# Designing a minibinder against a mycobacterial dTMP kinase

The target is dTMP kinase from Mycobacteriales, an enzyme that helps supply the building blocks of DNA. The binder is a 71-residue minibinder.

Target sequence: MASKLPFRSADIYGYLKLLSPLSRAHFLFHALHLALELAGKRDADTVLLNAYWYKYFATEVAHGGEPSVLRQLAAGFPEPDLTFYLTISPADALARKRQRSDYESGYGDKDEFLAFQERSHATIETLAEEFAWIRLDGTTAPADLTTAMSERIREDS

Starting design: MRLIVVRFKSLAILKLLLAPLGLKIKKQDVNGFSVVIYELSDKTLLILNFGDDDDDDDDEFEEEFEEEEEE

Backbone model:
């Protein structure tokens, strides 16, 4: 059972803004580890994760964090039984990036935002190769993706 | 307990992936401090992290509210 914490949601967002990059990384990795502990106390056979520590790692590296230090934080997380990486083609990525950049740019920070996203994506690609993630074409129909993933999950058991 | 990571772009896409399995996001368990734990079925949990896909929020994304019929 998670204890009642002194923080409200709004307090947590404000708190994160005050943290140095390393302190922020510790906080986020702790929060994820706590979620795994809570999930482990439930009677569940399967835990699905979207980002796991990989997103935090890629984001912090893109912010200039030290990969070796971040890897030490990540060392406490068990290796997943399976990781599926739903990718898109370069053409689709470009089309979606242009549309989002038009809405997200505000006034004049578009190039820095794109560079940040590219660094984060490059780190994710490195992790995908390192851990041999199962790549699936993200433009495939959702039902077919679900079938493919279910088959791999069944075979892995 | 198995740990399975599915890296998807948005929660809307996740809902489409879960539908053929008869899984719905039924319950949100928020501890106010960390990531969100959802119950997808009696034996399957979903953990979503802060900051994941922040730059691709769906305008159509809606919190799923379900009334449990327990009686």
């Amino acid at each position: 059972m998670a204890s009642k914490l002194p923080f409200r949601s709004a307090d947590i967002y404000g708190y994160l803004k005050l943290l140095s990059p390393l302190s922020r990384a510790h906080f986020l990795f702790h929060a994820l580890h706590l979620a795994l502990e809570l999930a482990g106390k439930r009677d569940a056979d399967t835990v699905l994760l979207n980002a796991y520590w990989y997103k935090y790692f890629a984001t912090e590296v893109a912010h200039g964090g030290e990969p070796s230090v971040l890897r030490q934080l990540a060392a406490g997380f068990p290796e997943p039984d399976l990781t599926f990486y739903l990718t898109i083609s370069p053409a689709d990525a470009l089309a979606r990036k242009r549309q989002r950049s038009d809405y997200e740019s505000g006034y004049g920070d578009k190039d820095e935002f794109l560079a940040f996203q590219e660094r984060s994506h490059a780190t994710i690609e490195t992790l995908a190769e390192e851990f041999a993630w199962i790549r699936l074409d993200g433009t495939t129909a959702p039902a077919d993706l679900t079938t493919a993933m279910s088959e791999r999950i069944r075979e892995d058991s | 307990m198995r740990l399975i990571v599915v890296r998807f772009k948005s929660l809307a896409i996740l809902k489409l992936l879960l539908a053929p399995l008869g899984l719905k996001i039924k319950k949100q368990d928020v501890n106010g401090f960390s990531v969100v734990i959802y119950e997808l079925s009696d034996k399957t949990l979903l953990i979503l992290n802060f900051g994941d896909d922040d730059d691709d929020d769906d305008d159509e994304f809606e919190e799923e509210f379900e009334e449990e019929e327990e009686e």

## The site and the starting design

The target's site combines two strands, T46 to L49 and L82 to Y85, with greasy helix residues such as L28, A35 and L38. Charged residues sit around it, including D43, D45, D81, D156, R42 and K55. The binder's strand 1 (R2 to R7) pairs with both target strands, and its strand 4 (T44 to N49) pairs with the T46 to N50 stretch. Helix 1 rests near the target's P142 and T146, and an acidic tail trails off from position 52.

Structures and outcomes alike come from computer prediction, not measurement, and real binding may differ. Each mutant below is compared with the working design, meaning the best one so far.

## Strands 1 and 4 against the target's strands

Q: Classify the mutant with R to A at position 7 and D to F at position 52: affinity-enhancing, affinity-reducing, or neutral toward the target?

A: Predicted affinity-enhancing, so both mutations are carried forward. R7, at the end of strand 1, packs on the target's Y85 and pairs through its backbone with F84 and L86. A7 gives up the packing but keeps the pairing. In the loop after strand 4, D52 has a salt bridge with the target's K55, while F52 lies against K55, Y56, Y103 and E104. Losing the arginine probably costs little because the strand pairing runs through the backbone. The two mutations' shares can't be separated.

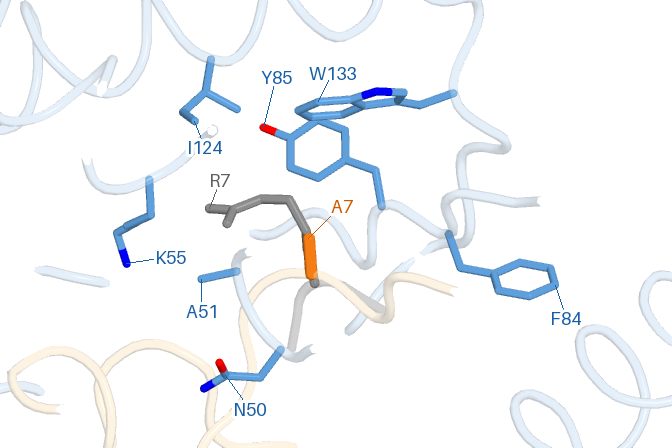
R to A at position 7, with the old side chain in gray, the new one in orange and the target's N50, A51, K55, F84, Y85, I124 and W133 in blue. Only one of the repeated predictions is pictured each time, with dashes for its possible hydrogen bonds; the text follows the consensus of the predictions, so the two can differ.

Q: How is binding affected by I to S at position 47 together with L to Y at position 48?

A: Very negatively, by the prediction, and the working design stays. Both residues are in strand 4. I47 nestles among the target's A35, L36, V47 and L49, and L48 touches N50. The model finds no reliable arrangement for the mutant, so no new contacts can be read. Serine is small and polar, which probably suits that greasy pocket badly, though the tyrosine may share the blame.

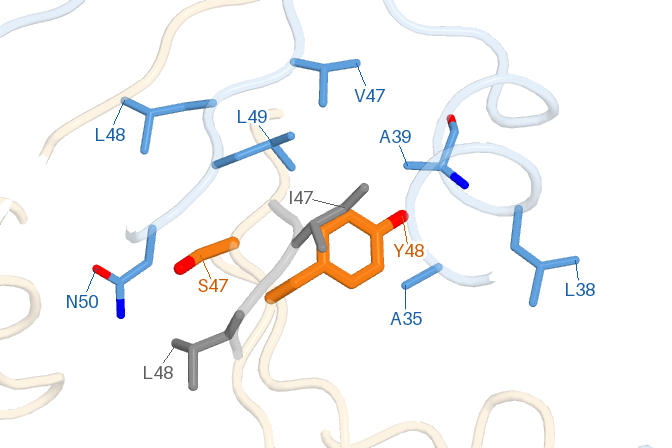
I to S at position 47 and L to Y at position 48, near the target's A35, L38, A39, V47, L48, L49 and N50.

Q: Tag the mutant with I to A at position 4 and D to L at position 54: better, worse, or tie?

A: Worse, and by a wide margin in the prediction, so neither mutation is kept. I4, in the middle of strand 1, fills a space lined by the target's L48, L82, F84 and I153. A4 keeps the backbone pairing with V47 and L49 but loses all that packing, probably because alanine is too small. D54, in the tail, only grazes K97, and L54 only grazes S9. The test doesn't isolate either mutation.

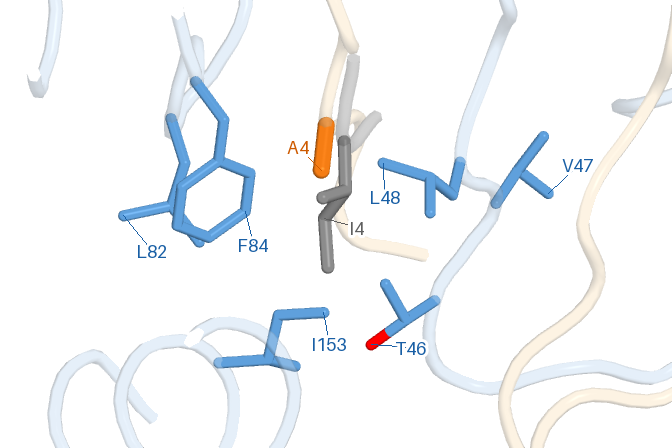
I to A at position 4, beside the target's T46, V47, L48, L82, F84 and I153.

## From the D81 edge to the N50 edge

Q: Rate L to F at position 3, L to F at position 21 and G to R at position 32 as modifications to the binder's binding.

A: Harmful, most likely, on the model's evidence, and the working design is unchanged. In strand 1, F3 still packs on the target's V47, P78 and P80 but loses L49. In helix 1, F21 keeps T146 and adds S150. In strand 2, G32 has only passing contacts, whereas R32 settles against L5 and L34. Placing a positive charge beside two leucines may be part of the cost, but the three mutations can't be untangled.

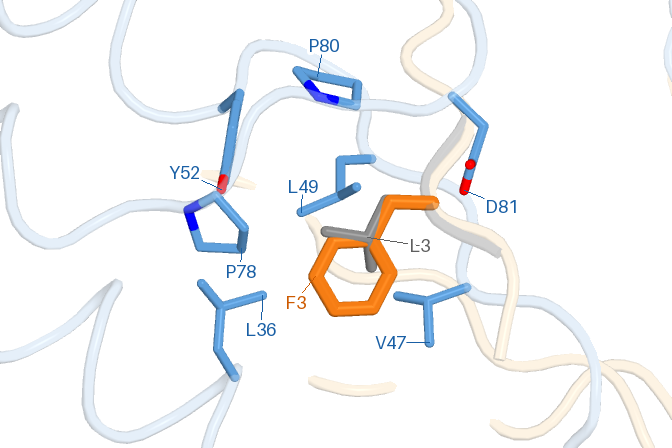
L to F at position 3, with the target's L36, V47, L49, Y52, P78, P80 and D81.

Q: Classify the mutant with L to I at position 3, A to G at position 7 and F to A at position 52: affinity-enhancing, affinity-reducing, or neutral?

A: Predicted neutral, or close to it, and the working design stays as it is. I3 loses the target's V47 and L49 but keeps P78 and P80. G7 retains the backbone bonds with F84 and L86. A52 drops the phenylalanine's contacts with K55, Y56, Y103 and E104, leaving a light touch on N50. The preserved strand pairing may explain why so little changes. This also leaves open how much F52 contributes.

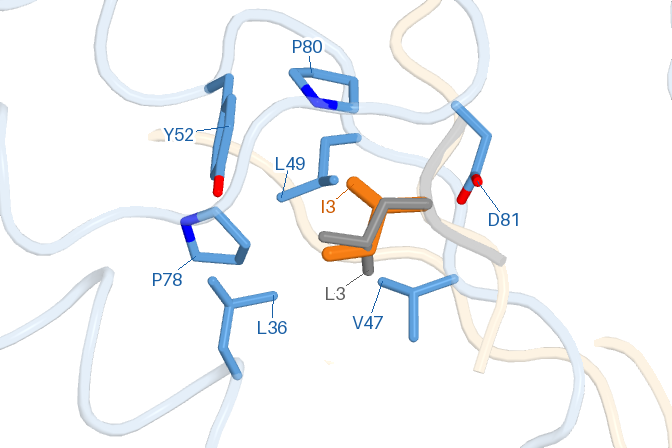
L to I at position 3, with the target's L36, V47, L49, Y52, P78, P80 and D81.

Q: How is binding affected by I to F at position 4 and K to L at position 43?

A: Strongly for the worse, the model predicts, and both are dropped. I4 sits in its greasy space in strand 1, while K43, in the loop before strand 4, forms a salt bridge with the target's D43. No dependable pose emerges for the mutant, so its contacts are unknown. Phenylalanine may be too bulky for position 4, but leucine also removes the lysine's charge, and either could be responsible.

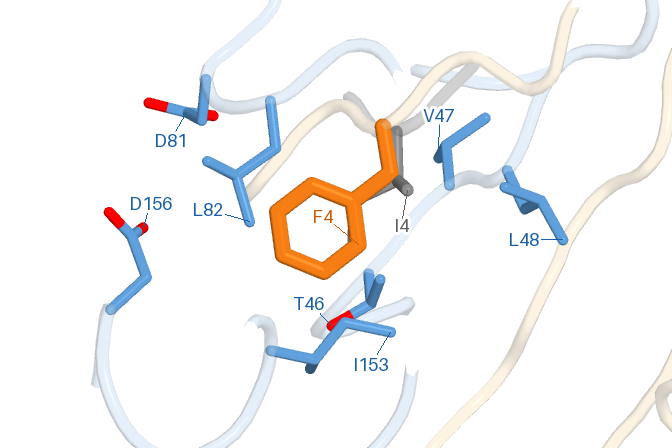
I to F at position 4, near the target's T46, V47, L48, D81, L82, I153 and D156.

Q: Tag the mutant with R to E at position 2, F to E at position 8 and G to A at position 51: better, worse, or tie?

A: Worse, with a large predicted drop, so nothing is carried forward. At the start of strand 1, R2 has a salt bridge with the target's D156 and a side-chain hydrogen bond to the backbone of I153. E2 loses both and puts a negative charge near D156, a likely source of repulsion. Just past the strand, F8 packs on A51, Y54, K55, Y85, I124 and W133, while E8 only brushes N50 and L86. A51 has just a light touch on L16. The shares remain mixed.

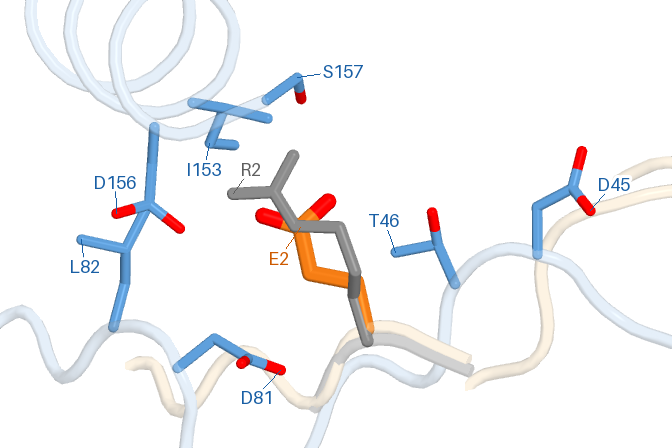
R to E at position 2, with the target's D45, T46, D81, L82, I153, D156 and S157.

Q: Rate the combination of L to V at position 14, L to N at position 46 and L to T at position 48.

A: Harmful, most likely, and severely so in the prediction. The working design stands. L14, in helix 1, barely reaches the target's N50. In strand 4, L46 packs on the target's L48, and binder residue L48 packs on N50. The mutant's modelled pose can't be trusted, so its contacts are not described. Polar asparagine is probably a poor partner for the target's L48, but no single mutation can be blamed.

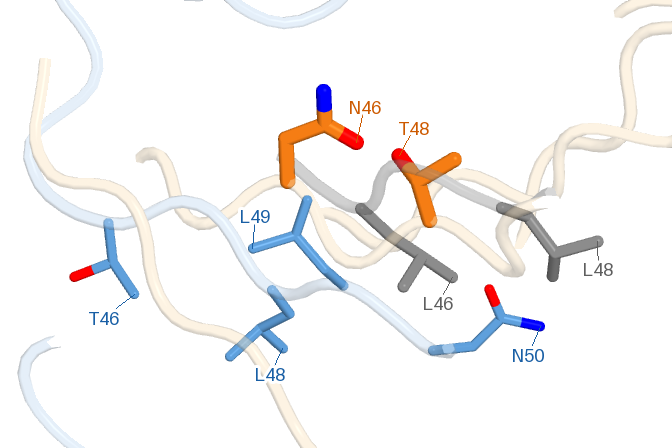
L to N at position 46 and L to T at position 48, laid onto the earlier design's pose, with the target's T46, L48, L49 and N50.

Q: Classify the mutant with R to M at position 2 and E to P at position 63: affinity-enhancing, affinity-reducing, or neutral?

A: Roughly neutral, as predicted, so the working design keeps R2 and E63. M2 loses the salt bridge with the target's D156 and the packing on D81, but it packs on I153 and keeps the backbone pairing with D45 and V47. That greasy contact may offset the lost charge pair. Position 63, far along the tail, has no lasting contact before or after, so this is nearly a clean test of position 2.

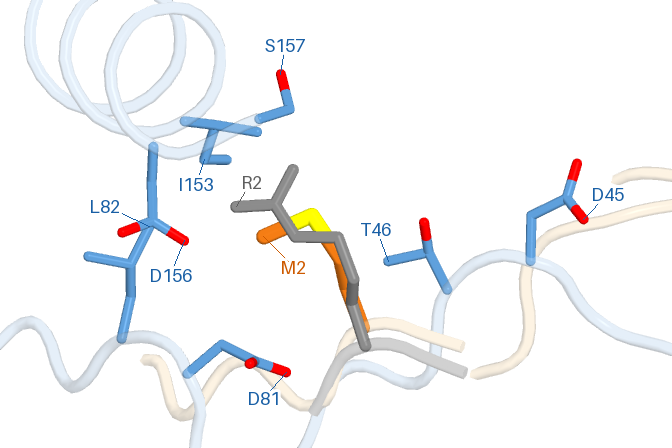
R to M at position 2, with the target's D45, T46, D81, L82, I153, D156 and S157.

## Helix 1 and the loop at position 33

Q: How is binding affected by L to M at position 18, Q to M at position 28 and F to V at position 33?

A: Very negatively, according to the model, and the working design is retained. M18, in helix 1, still packs on the target's L48, and M28, in strand 2, merely grazes R42. The main change is in the loop before strand 3, where F33 packs on F7, F27 and H30 but V33 turns to A31 and L34. These contacts don't account for so large a drop.

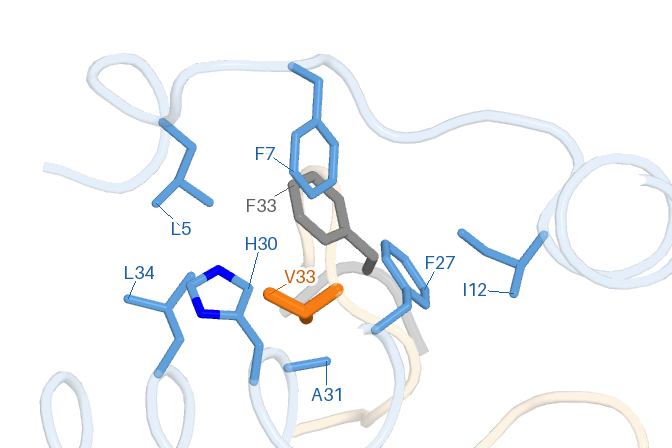
F to V at position 33, with the target's L5, F7, I12, F27, H30, A31 and L34.

Q: Tag the mutant with L to H at position 17, T to G at position 44 and D to H at position 55: better, worse, or tie?

A: Worse, again by a large predicted margin, and all three are set aside. In helix 1, L17 packs on the target's P142, L145 and M149. In strand 4, T44 packs on T46 and L48. In the tail, D55 lightly touches R96 and K97. The mutant has no pose firm enough to interpret. Histidine is more polar than leucine and probably fits the greasy helix contact less well, but the other two changes may contribute.

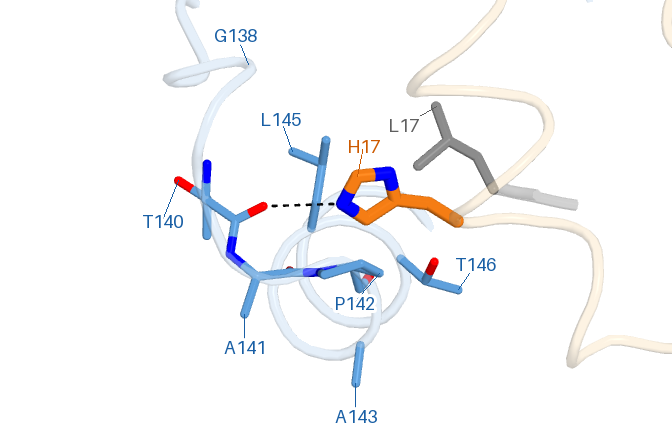
L to H at position 17, near the target's G138, T140, A141, P142, A143, L145 and T146.

Q: Rate F to P at position 33, S to D at position 34 and D to P at position 54 as modifications to binding.

A: Beneficial, most likely, by the prediction, and all three join the working design. P33 gives up the target's F7, F27 and H30 and packs on I12. Next to it, S34 makes only loose contacts, whereas D34 packs on L28 and Y56 and hydrogen-bonds to Y56. P54 loses a faint touch on K97. The new polar contact with Y56 is a plausible source of the gain, but the mutations came as a set.

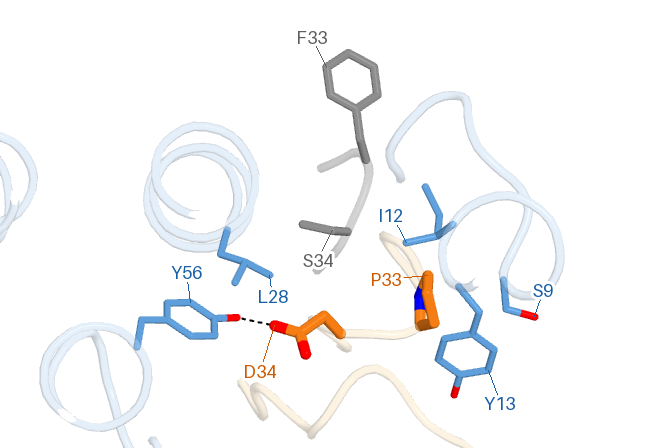
F to P at position 33 and S to D at position 34, with the old binder laid onto the new pose beside the target's S9, I12, Y13, L28 and Y56.

## The binder's first residues and their neighbors

Q: Classify the mutant with M to R at position 1 and V to Y at position 30: affinity-enhancing, affinity-reducing, or neutral?

A: Affinity-enhancing, the model predicts, and both mutations are carried forward. M1 packs on the target's A39, A44 and V47. R1's side chain instead hydrogen-bonds to the backbone of A39, R42 and A44, and packs on G40 and V47. In strand 2, V30 hardly meets K4, while Y30 packs on A35 and L38. Both larger side chains probably help by reaching more of the target, though their shares are unknown.

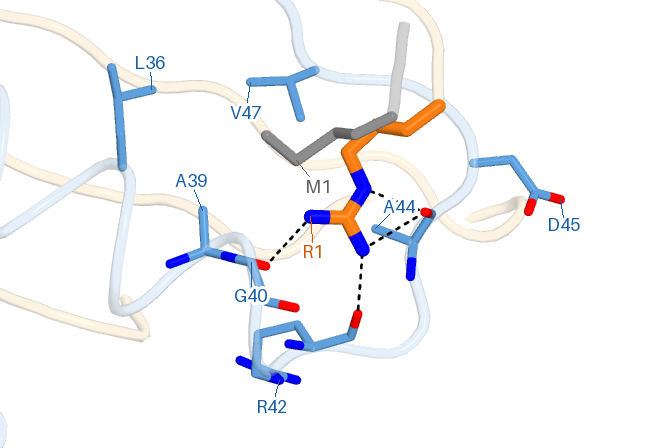
M to R at position 1, with the target's L36, A39, G40, R42, A44, D45 and V47.

Q: How is binding affected by R to I at position 2, I to V at position 4 and G to A at position 51?

A: It isn't, to any clear degree, in the prediction, so the working design stays. I2 loses the target's I153, D156 and S157 but packs on T46 and D81. V4 loses I153 yet holds L48, L82 and F84. A51 makes only light contacts. Valine is nearly as large and just as greasy as isoleucine, which probably explains why position 4 accepts it.

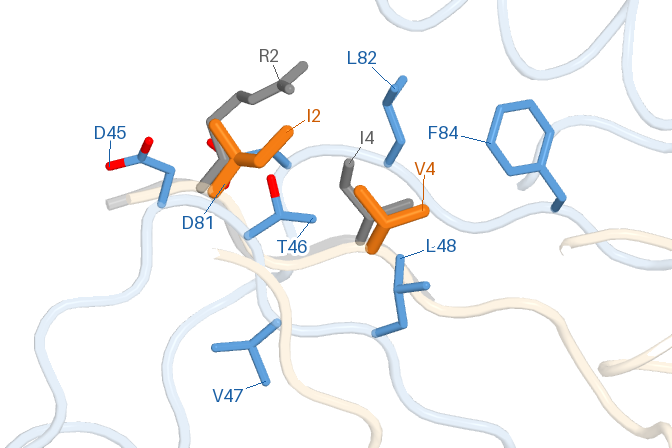
R to I at position 2 and I to V at position 4, with the target's D45, T46, V47, L48, D81, L82 and F84.

Q: Tag the mutant with R to I at position 2 and L to V at position 45: better, worse, or tie?

A: Worse, as predicted, and neither mutation is kept. I2 again loses the salt bridge with the target's D156. In strand 4, L45 packs on A39, R42 and A44, while V45 loses A39 and gains V47. Since I2 also appears in the near-neutral mutant just before, the shorter valine is the likelier problem, though that mutant carried other changes too.

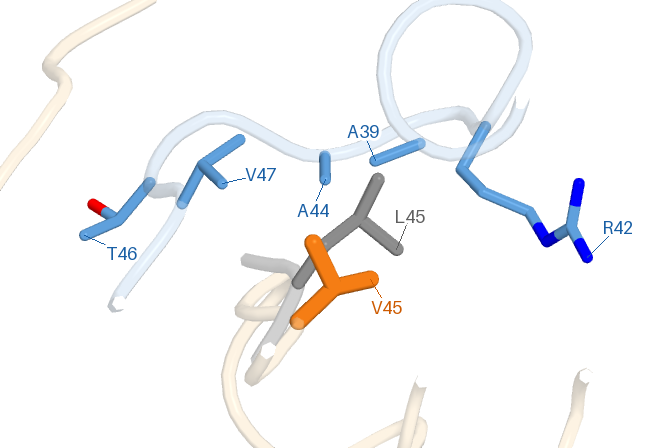
L to V at position 45, beside the target's A39, R42, A44, T46 and V47.

Q: Rate R to N at position 1 and L to I at position 46 as modifications to the binder's binding.

A: Harmful, most likely, in the model's view, so R1 and L46 remain. N1 keeps a side-chain hydrogen bond to the backbone of the target's A44 but loses those to A39 and R42, probably because asparagine is shorter. I46 still packs on L48. The whole pose also shifts, so the loss can't be pinned on one residue.

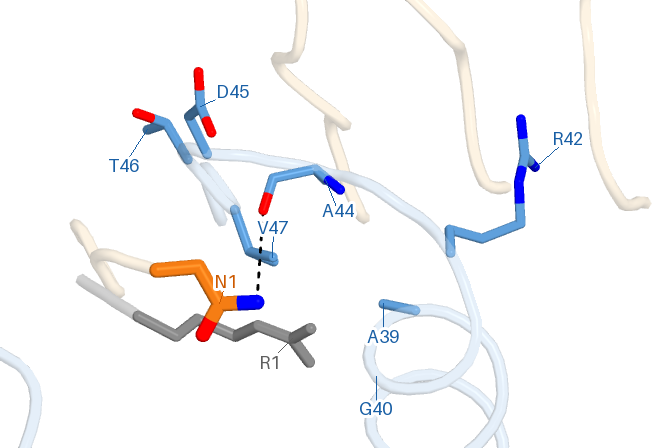
R to N at position 1, with the target's A39, G40, R42, A44, D45, T46 and V47.

## Beside the target's Y85

Q: Classify the mutant with A to E at position 7 and F to R at position 8: affinity-enhancing, affinity-reducing, or neutral?

A: Affinity-reducing, by the prediction, and the working design is unchanged. E7 gains contacts with the target's Y54, Y85 and W133, plus a side-chain hydrogen bond to the backbone of Y52. R8 keeps Y85 and hydrogen-bonds to H121 but loses Y54, K55, I124 and W133. Swapping a greasy ring for a charged chain here probably costs more than the new contacts return, though the two changes were tested together.

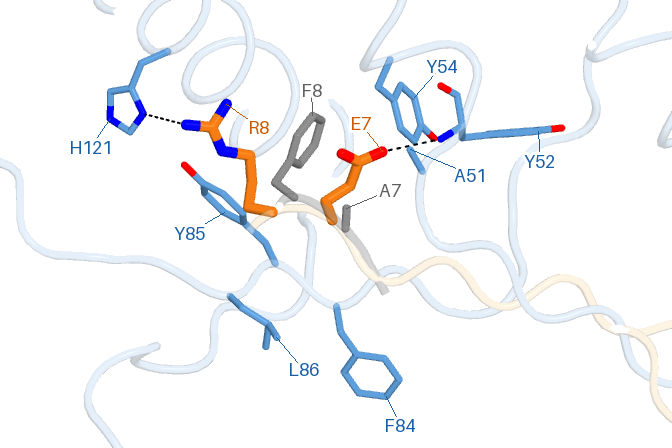
A to E at position 7 and F to R at position 8, near the target's A51, Y52, Y54, F84, Y85, L86 and H121.

## What this target wants from a binder

The best design overall is the one that gained R1 and Y30, on top of A7, F52, P33, D34 and P54. It is predicted to bind far better than the starting design.

Final design: RRLIVVAFKSLAILKLLLAPLGLKIKKQDYNGPDVVIYELSDKTLLILNFGFDPDDDDDEFEEEFEEEEEE

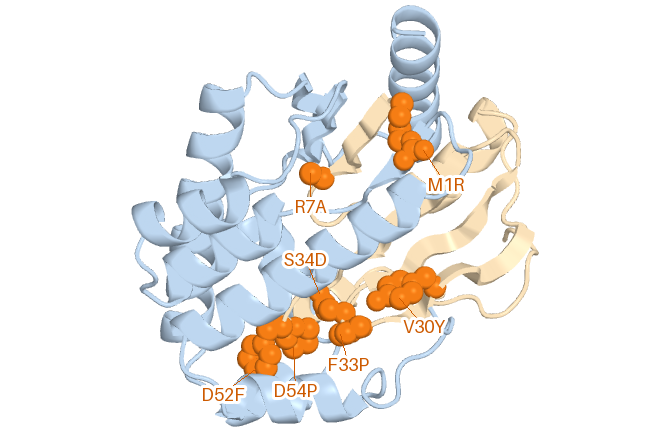
The whole final complex, with the target in pale blue, the binder in pale orange and the side chains that differ from the start as orange spheres.

The predictions favor a binder whose strands 1 and 4 pair with the target's strands and present greasy side chains. Position 4 seems to want a mid-sized aliphatic: isoleucine or valine holds up, while the mutants with alanine or phenylalanine fare far worse. Position 3 accepts leucine or isoleucine, with phenylalanine doubtful. Leucine at 45 and 46 and isoleucine at 47 look worth keeping, as does leucine at 17 and 48, although every test there was a combined one.

Position 2 is more forgiving. Arginine, methionine and perhaps isoleucine serve, but a negative charge near the target's D156 is best avoided. At position 1, a long arginine that reaches the backbone around A39 to A44 is favored over asparagine. Position 7 does well with a small residue, and position 8 with phenylalanine, since both mutants that put a charge there lose out.

Tyrosine at 30 and aspartate at 34 arrive in improved mutants, so they are reasonable choices without being proven ones. Position 33 accepts proline, but the mutant with valine fails for unclear reasons. Phenylalanine at 52 is optional on this evidence, as a mutant with alanine there does about as well.